A phenylalanine juts from a helix of an Alcanivorax polyketide cyclase, surrounded by other nonpolar side chains and a rim of arginines. This site is the target of a 69-residue minibinder with three helices. All structures and changes in binding described here come from computation, not from experiment.

Target sequence: MYSLAASAIEIECNMAQAYTYASNLEYFSEWFPGVIAIASGNDIPHGNPGKIYHEIVQVPLRGRRRVRITVVQAESPHLQITEGNLPALLPRMEMRFTSLGAHRCTVEWRMYSRRSNGMSRFFILPLARRIMRRRAPHGLAALKALLEGG

Starting binder: SEITKEEVLELMYEAAERAKKEGDTPKFRRLVRKIIKALDDFEKNFDDPDARDKFFDDLEDLLEDFFNN

The two are predicted to dock like this:
Amino acid sequence: MYSLAASAIEIECNMAQAYTYASNLEYFSEWFPGVIAIASGNDIPHGNPGKIYHEIVQVPLRGRRRVRITVVQAESPHLQITEGNLPALLPRMEMRFTSLGAHRCTVEWRMYSRRSNGMSRFFILPLARRIMRRRAPHGLAALKALLEGG
Amino acid sequence: SEITKEEVLELMYEAAERAKKEGDTPKFRRLVRKIIKALDDFEKNFDDPDARDKFFDDLEDLLEDFFNN
């Protein structure tokens, strides 16, 4: 896989509360840049493997794209991994939560492309990397603000 | 915007130069030449959303054709 971004932040919030909020991707548009809308695509509860979401994301220079997101791994309250079907990128997003005490935690956010073949590494992936490296810290800062009561 | 016109053009032209250095087959050289030609049009028409969309569609098609042989 091709690494697009990695960012981390400390939040003055219980780890389980942070996981419950962040793993519910119906809230993703409230904190991650470029997510226009997102909704559940099946009846599996949030934060569980097999959960599906339908996302509309703003792709810089190209406008809106529809993406189906699948939760491929989840270990509450520590881990959620999702994969999207955006053909140019095939994104994988990983969120890891570590307790620092009853009212503090670390959230690590990582994104990869599952499409690292041939010429993509020269054109599409470096462009996506530049964009995601800017989005990631702003997204985590917004998540922190929401969880800390803003 | 999370990325500027100048940054996009810088990345795309740098990618073309890196691609030229990484491959030397006739197929690879033809692909890079097509991309450079498309980049010239993209730069000239950057403010036109239809022209930007065309560039990325053409780029995706070129990469798909090369990747799938």

That phenylalanine is F123, and with target M119, F122, L127 and the loop residue L61 it forms a hydrophobic patch. Each candidate is built from the best design so far, called the reference, and compared with it. Swapped residues always belong to the binder, and the partners they touch belong to the target.

## Candidate 1

E2Y, M12R and R52S alter the starting design. E2 pairs with target R135 and makes a backbone hydrogen bond with R134, M12 lies against F123 and L127, and R52 hydrogen-bonds to the backbone of L61. The candidate ranks far worse, with no reliable binding arrangement. Lost polar anchors or a new charge on the hydrophobic patch could be responsible.

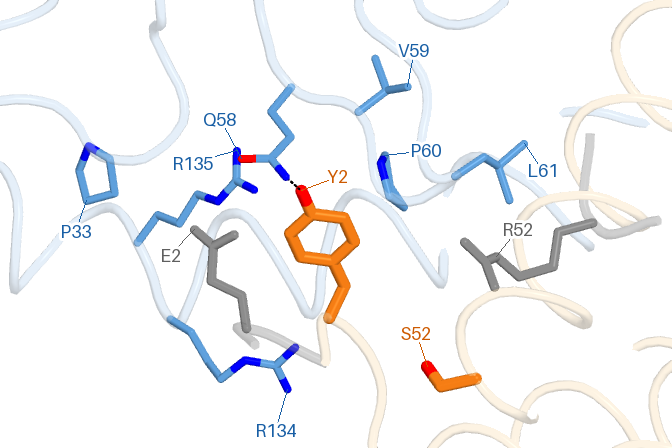
E2Y and R52S near target L61, R134 and R135, with old side chains gray, new ones orange and target residues blue. Only one of the repeated predictions is pictured each time, with dashes for its possible hydrogen bonds; the discussion ignores those that don't recur across predictions.

## Candidate 2

E7W replaces a helix 1 glutamate that forms salt bridges with target R130 and R134. A large predicted loss follows, and the binder's placement becomes uncertain. Tryptophan probably cannot make up for the missing negative charge between two arginines.

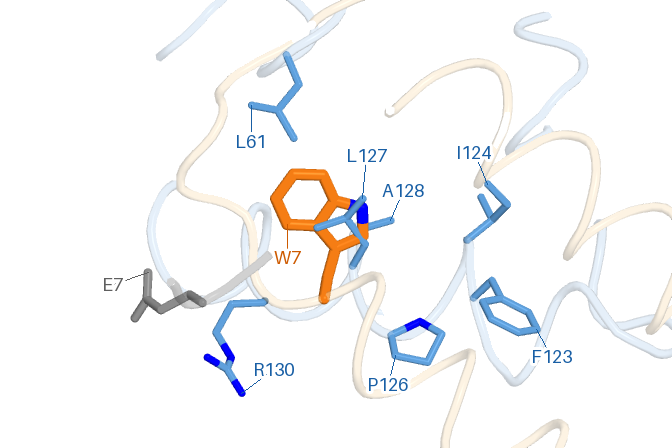
E7W laid onto the reference pose, near target L127 and R130.

## Candidate 3

E60L puts leucine in helix 3, where glutamate pairs with target R62. The swap is predicted to impair binding severely, and no trustworthy pose emerges. Although nonpolar target residues lie nearby, this position seems to need its carboxylate.

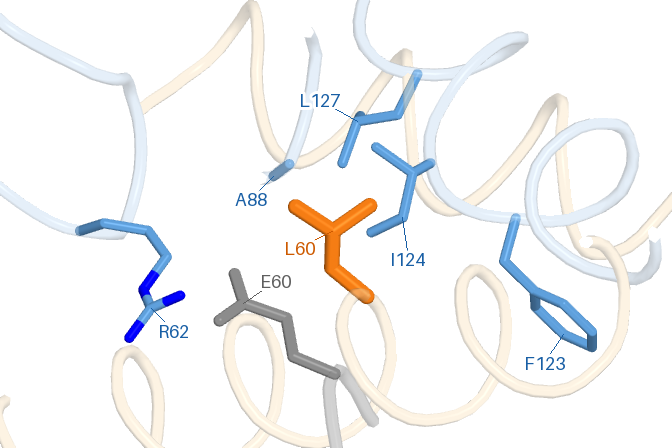
E60L laid onto the reference pose, near target R62 and I124.

## Candidate 4

L63I changes the shape of a helix 3 side chain resting on target M119. This candidate ranks better and becomes the reference. Isoleucine touches the same methionine, so the contacts do not explain the gain, though branching nearer the backbone may give a closer fit.

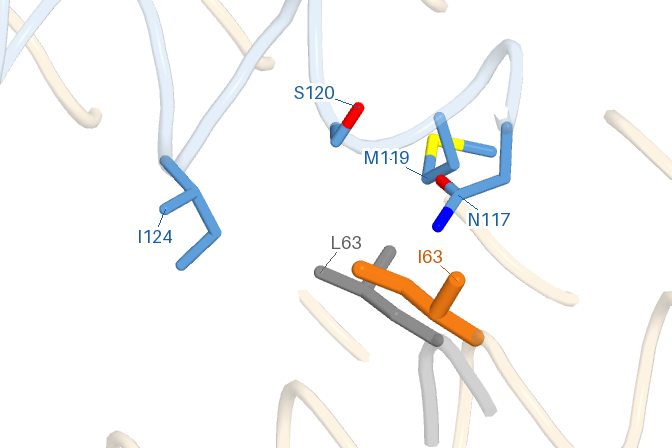
L63I beside target M119 and I124.

## Candidate 5

E2K reverses the charge facing target R135, while F67N removes a ring lying against N117, G118 and M119. Together they are predicted to destabilize the complex greatly. K2 keeps the backbone hydrogen bond with R134 but loses R135, and N67 touches only N117. Repulsion between lysine and arginine is plausible, but neither swap is tested alone.

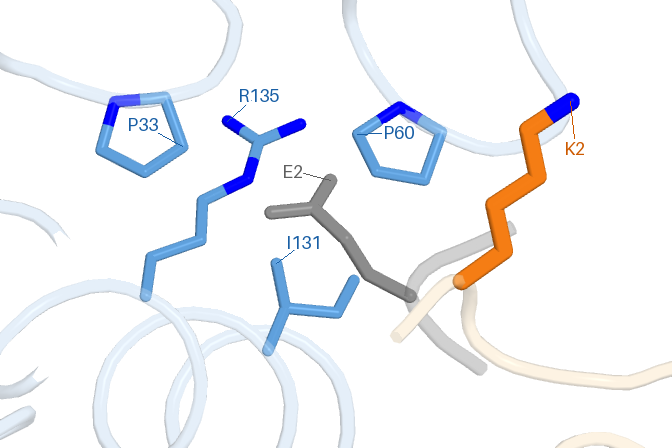
E2K near target P60 and R135.

## Candidate 6

M12I exchanges a flexible helix 1 side chain on target F123 for a branched one. The result ranks far worse. Isoleucine still reaches F123, but binder I3 moves from R130 and I131 to L61, and binder E10 replaces E7 as the partner of R130. The stiffer side chain may force helix 1 to sit differently.

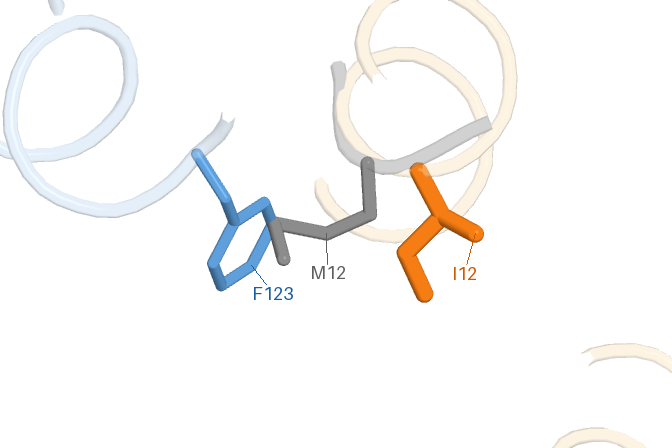
M12I beside target F123.

## Candidate 7

R18M, F46L and D53E change an arginine lying on target F122, a loop residue touching L61, and an aspartate paired with R62 and R65. The predicted loss is large, and the model finds no convincing pose. With separate parts of the interface altered at once, the cause stays open.

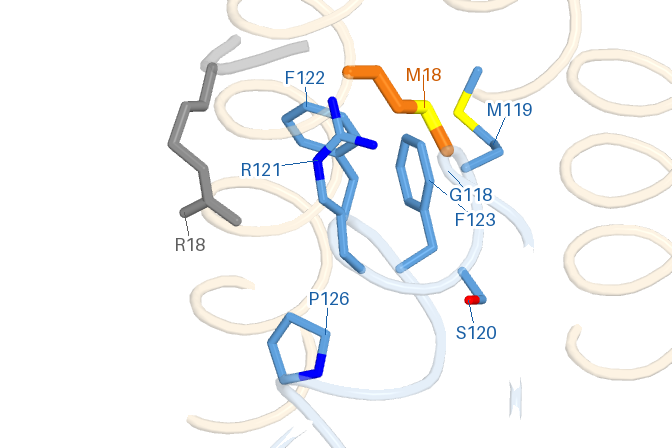
R18M laid onto the reference pose, near target R121 and F122.

## Candidate 8

D57S removes a helix 3 carboxylate that pairs with target R62. Binding is predicted to be strongly impaired. Serine only grazes R62, and a new salt bridge from binder E64 to R115 does not compensate. The arginine apparently favors an acidic neighbor here.

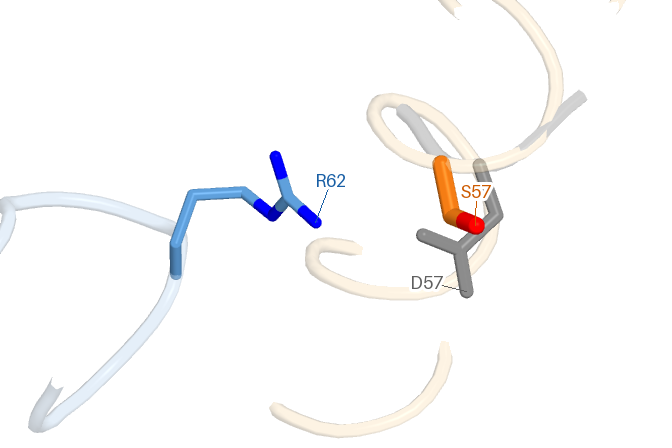
D57S beside target R62.

## Candidate 9

E60Y replaces a glutamate that, in the current reference, pairs with target R115 and leans on I124. It ranks far worse, leaving the docking unresolved. Like leucine, tyrosine lacks a negative charge, which suggests that charge matters more here than nonpolar surface.

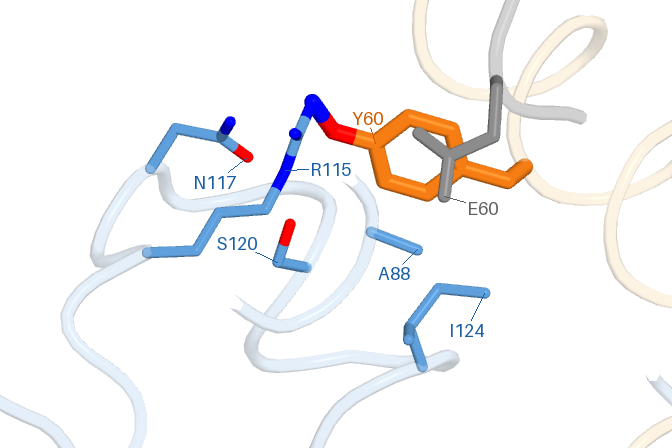
E60Y near target R115 and I124.

## Candidate 10

I3L reshapes a loop residue packed against target R130 and I131, and M12H puts a polar ring where methionine meets F123. The pair brings a large predicted loss and no dependable pose. Histidine may suit the hydrophobic patch poorly, though I3L could also contribute.

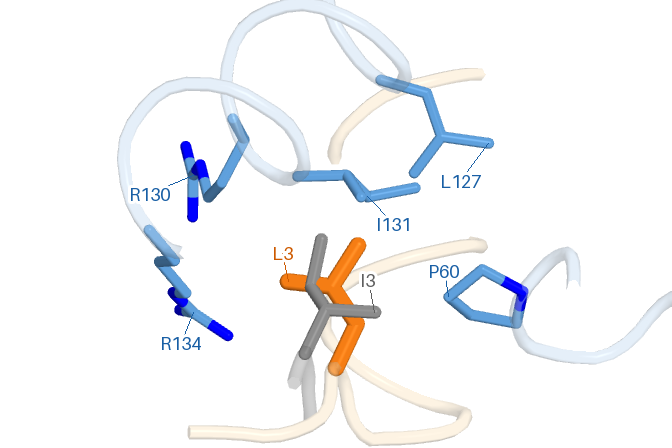
I3L near target R130 and I131.

## Candidate 11

D53E lengthens the acid paired with target R62 and R65, while I63V shortens the side chain on M119. Conservative as they look, these swaps rank far worse. E53 loses both salt bridges and merely brushes R62, whereas V63 keeps M119 and adds I124. The lost ion pairs are the likelier cause, although the swaps are not separated.

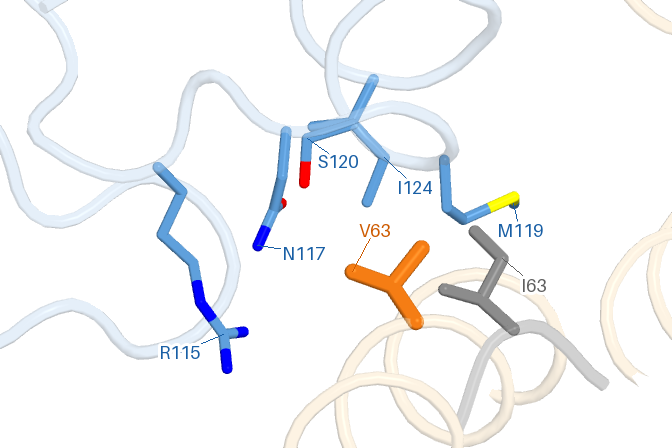
I63V near target M119 and I124.

## Candidate 12

M12F, R18E and R52M replace the residues touching target F123, F122 and L61, respectively. The complex is predicted to be much less stable, and its geometry is uncertain. Methionine cannot make the side-chain hydrogen bond of R52, but either helix 1 swap could matter as much.

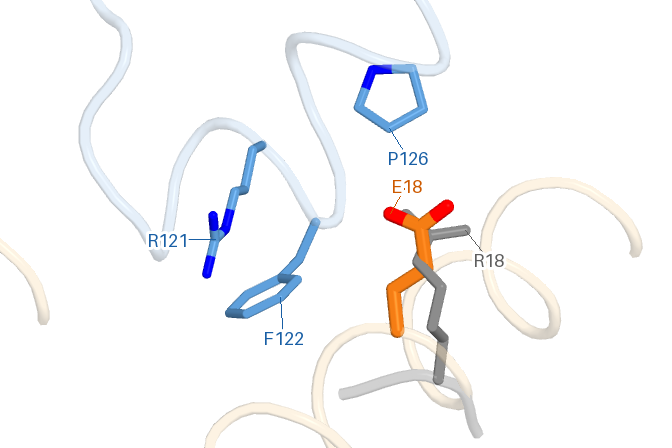
R18E near target R121 and F122.

## Candidate 13

I3V and V8A trim side chains that touch target R130 and I131, and L61 and L127, respectively, while A16E replaces an alanine on F123. The candidate ranks far worse, without a credible pose. Thinner packing and a charge against an aromatic ring are both possible reasons.

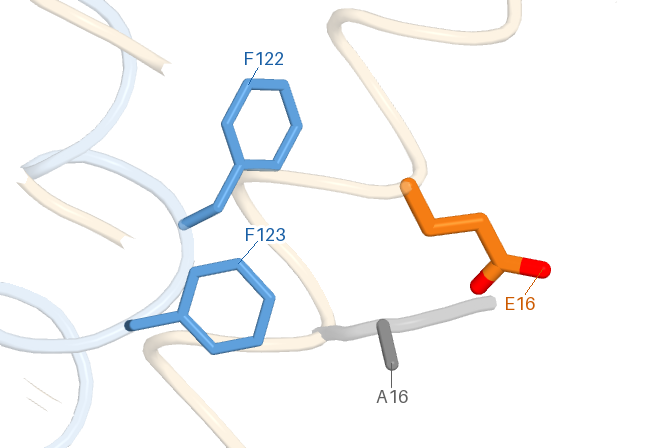
A16E laid onto the reference pose, near target F122 and F123.

## Candidate 14

E7P places proline at the helix 1 position that bridges target R130 and R134. The swap is predicted to impair binding heavily, and no settled pose is found. Proline may distort the helix, but the similar result with tryptophan points to the lost charge.

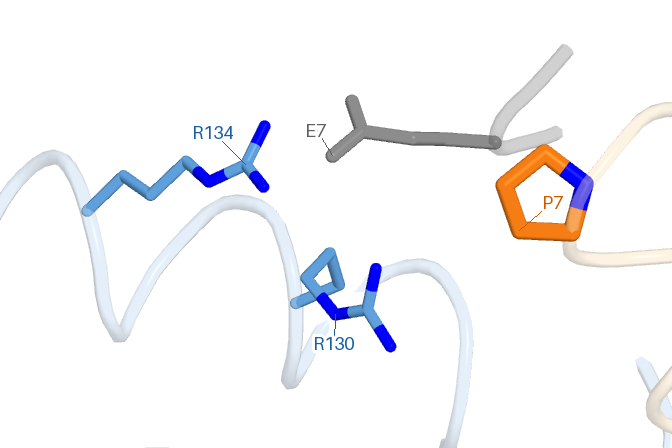
E7P laid onto the reference pose, near target R130 and R134.

## Candidate 15

A15G removes a methyl group touching target F122 and F123, D57E lengthens the acid paired with R62, and F67A removes the ring on N117, G118 and M119. The combination is predicted to improve binding and becomes the reference.

G15 and E57 barely reach their old partners, and A67 has no lasting contact. Elsewhere in the binder, I3 gains target L61, F66 gains M119, and R18 hydrogen-bonds to the backbone of R121. Smaller side chains may let the binder settle differently, and E57, unlike serine, retains the charge. No single swap can be credited.

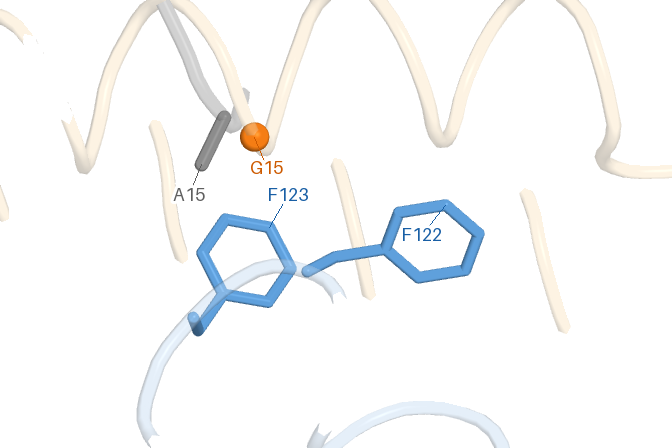
A15G beside target F122 and F123.

## Candidate 16

L11D makes an acid of the leucine on target L127 and R130, while A19Y and F66W enlarge residues on F122 and M119. The outcome is a large predicted loss. D11 pairs with R130 but leaves L127, Y19 adds M119, and W66 stays on M119. Binder A16 also loses F123. The salt bridge may not repay the lost packing, or the larger rings may crowd the interface.

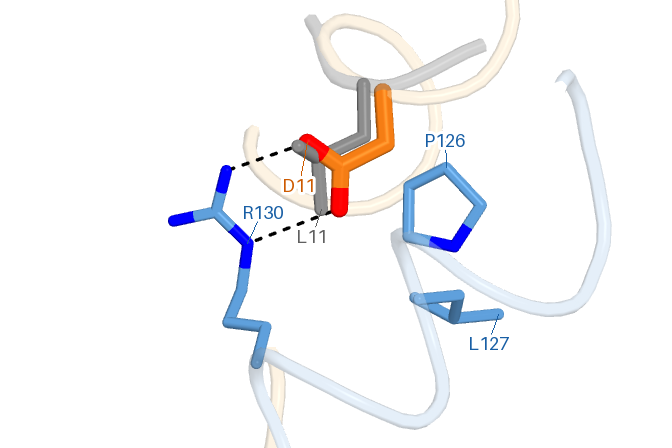
L11D near target L127 and R130.

## Candidate 17

E64D shortens a helix 3 acid that has no persistent target contact. It ranks about the same, so the reference stands. D64 pairs with target R115, while binder E60 switches from R115 to R62. The acids seem to redistribute their partners without net benefit.

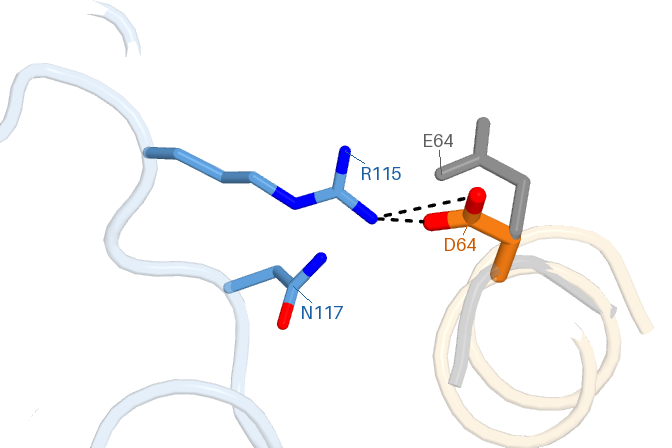
E64D near target R115 and N117.

## Candidate 18

A16Y enlarges the helix 1 alanine on target F123, and A67D adds an acid at a position with no stable contact. This candidate ranks far better and becomes the reference.

Y16 packs against F123, while D67 touches G118 and hydrogen-bonds to the backbone of M119. Binder I3, L11 and A19 gain target L127, P126 and F123, respectively, although E60 lets go of R115. Tyrosine probably covers more of the phenylalanine, and aspartate may cap the start of the target helix, but their contributions cannot be separated.

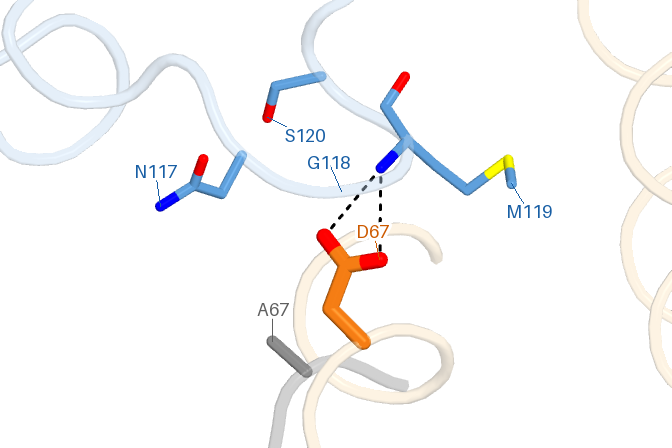
A67D near target G118 and M119.

## What the target wants

Candidate 18 is the best design overall. It carries A15G, A16Y, D57E, L63I and F67D, has a confidently modelled interface, and ranks far better than the start.

Final binder: SEITKEEVLELMYEGYERAKKEGDTPKFRRLVRKIIKALDDFEKNFDDPDARDKFFEDLEDLIEDFDNN

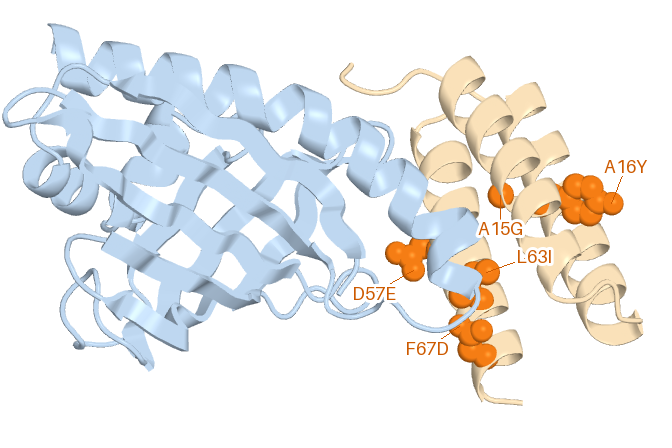
The final complex, with the target pale blue, the binder pale orange and side chains that differ from the start as orange spheres.

The predictions favor a hydrophobic center covering target M119, F122, F123 and L127. Binder L11, M12, Y16 and I63 help supply it, with the clearest evidence for methionine over isoleucine at 12 and isoleucine over leucine at 63. Binder F46, R52 and F56 hold target L61.

Around that center, the predictions favor acids facing arginines: binder E7 for target R130 and R134, E57 for R62 and R65, and E60 for R62. Support for E2, D53 and the backbone-binding D67 comes only from combined swaps, while position 64 accepts either acid.

The swaps most clearly to avoid are those that remove the charge at binder position 7, 57 or 60. Charges at 11, 12 or 16 also deserve caution, since they appear only in combinations with large predicted losses.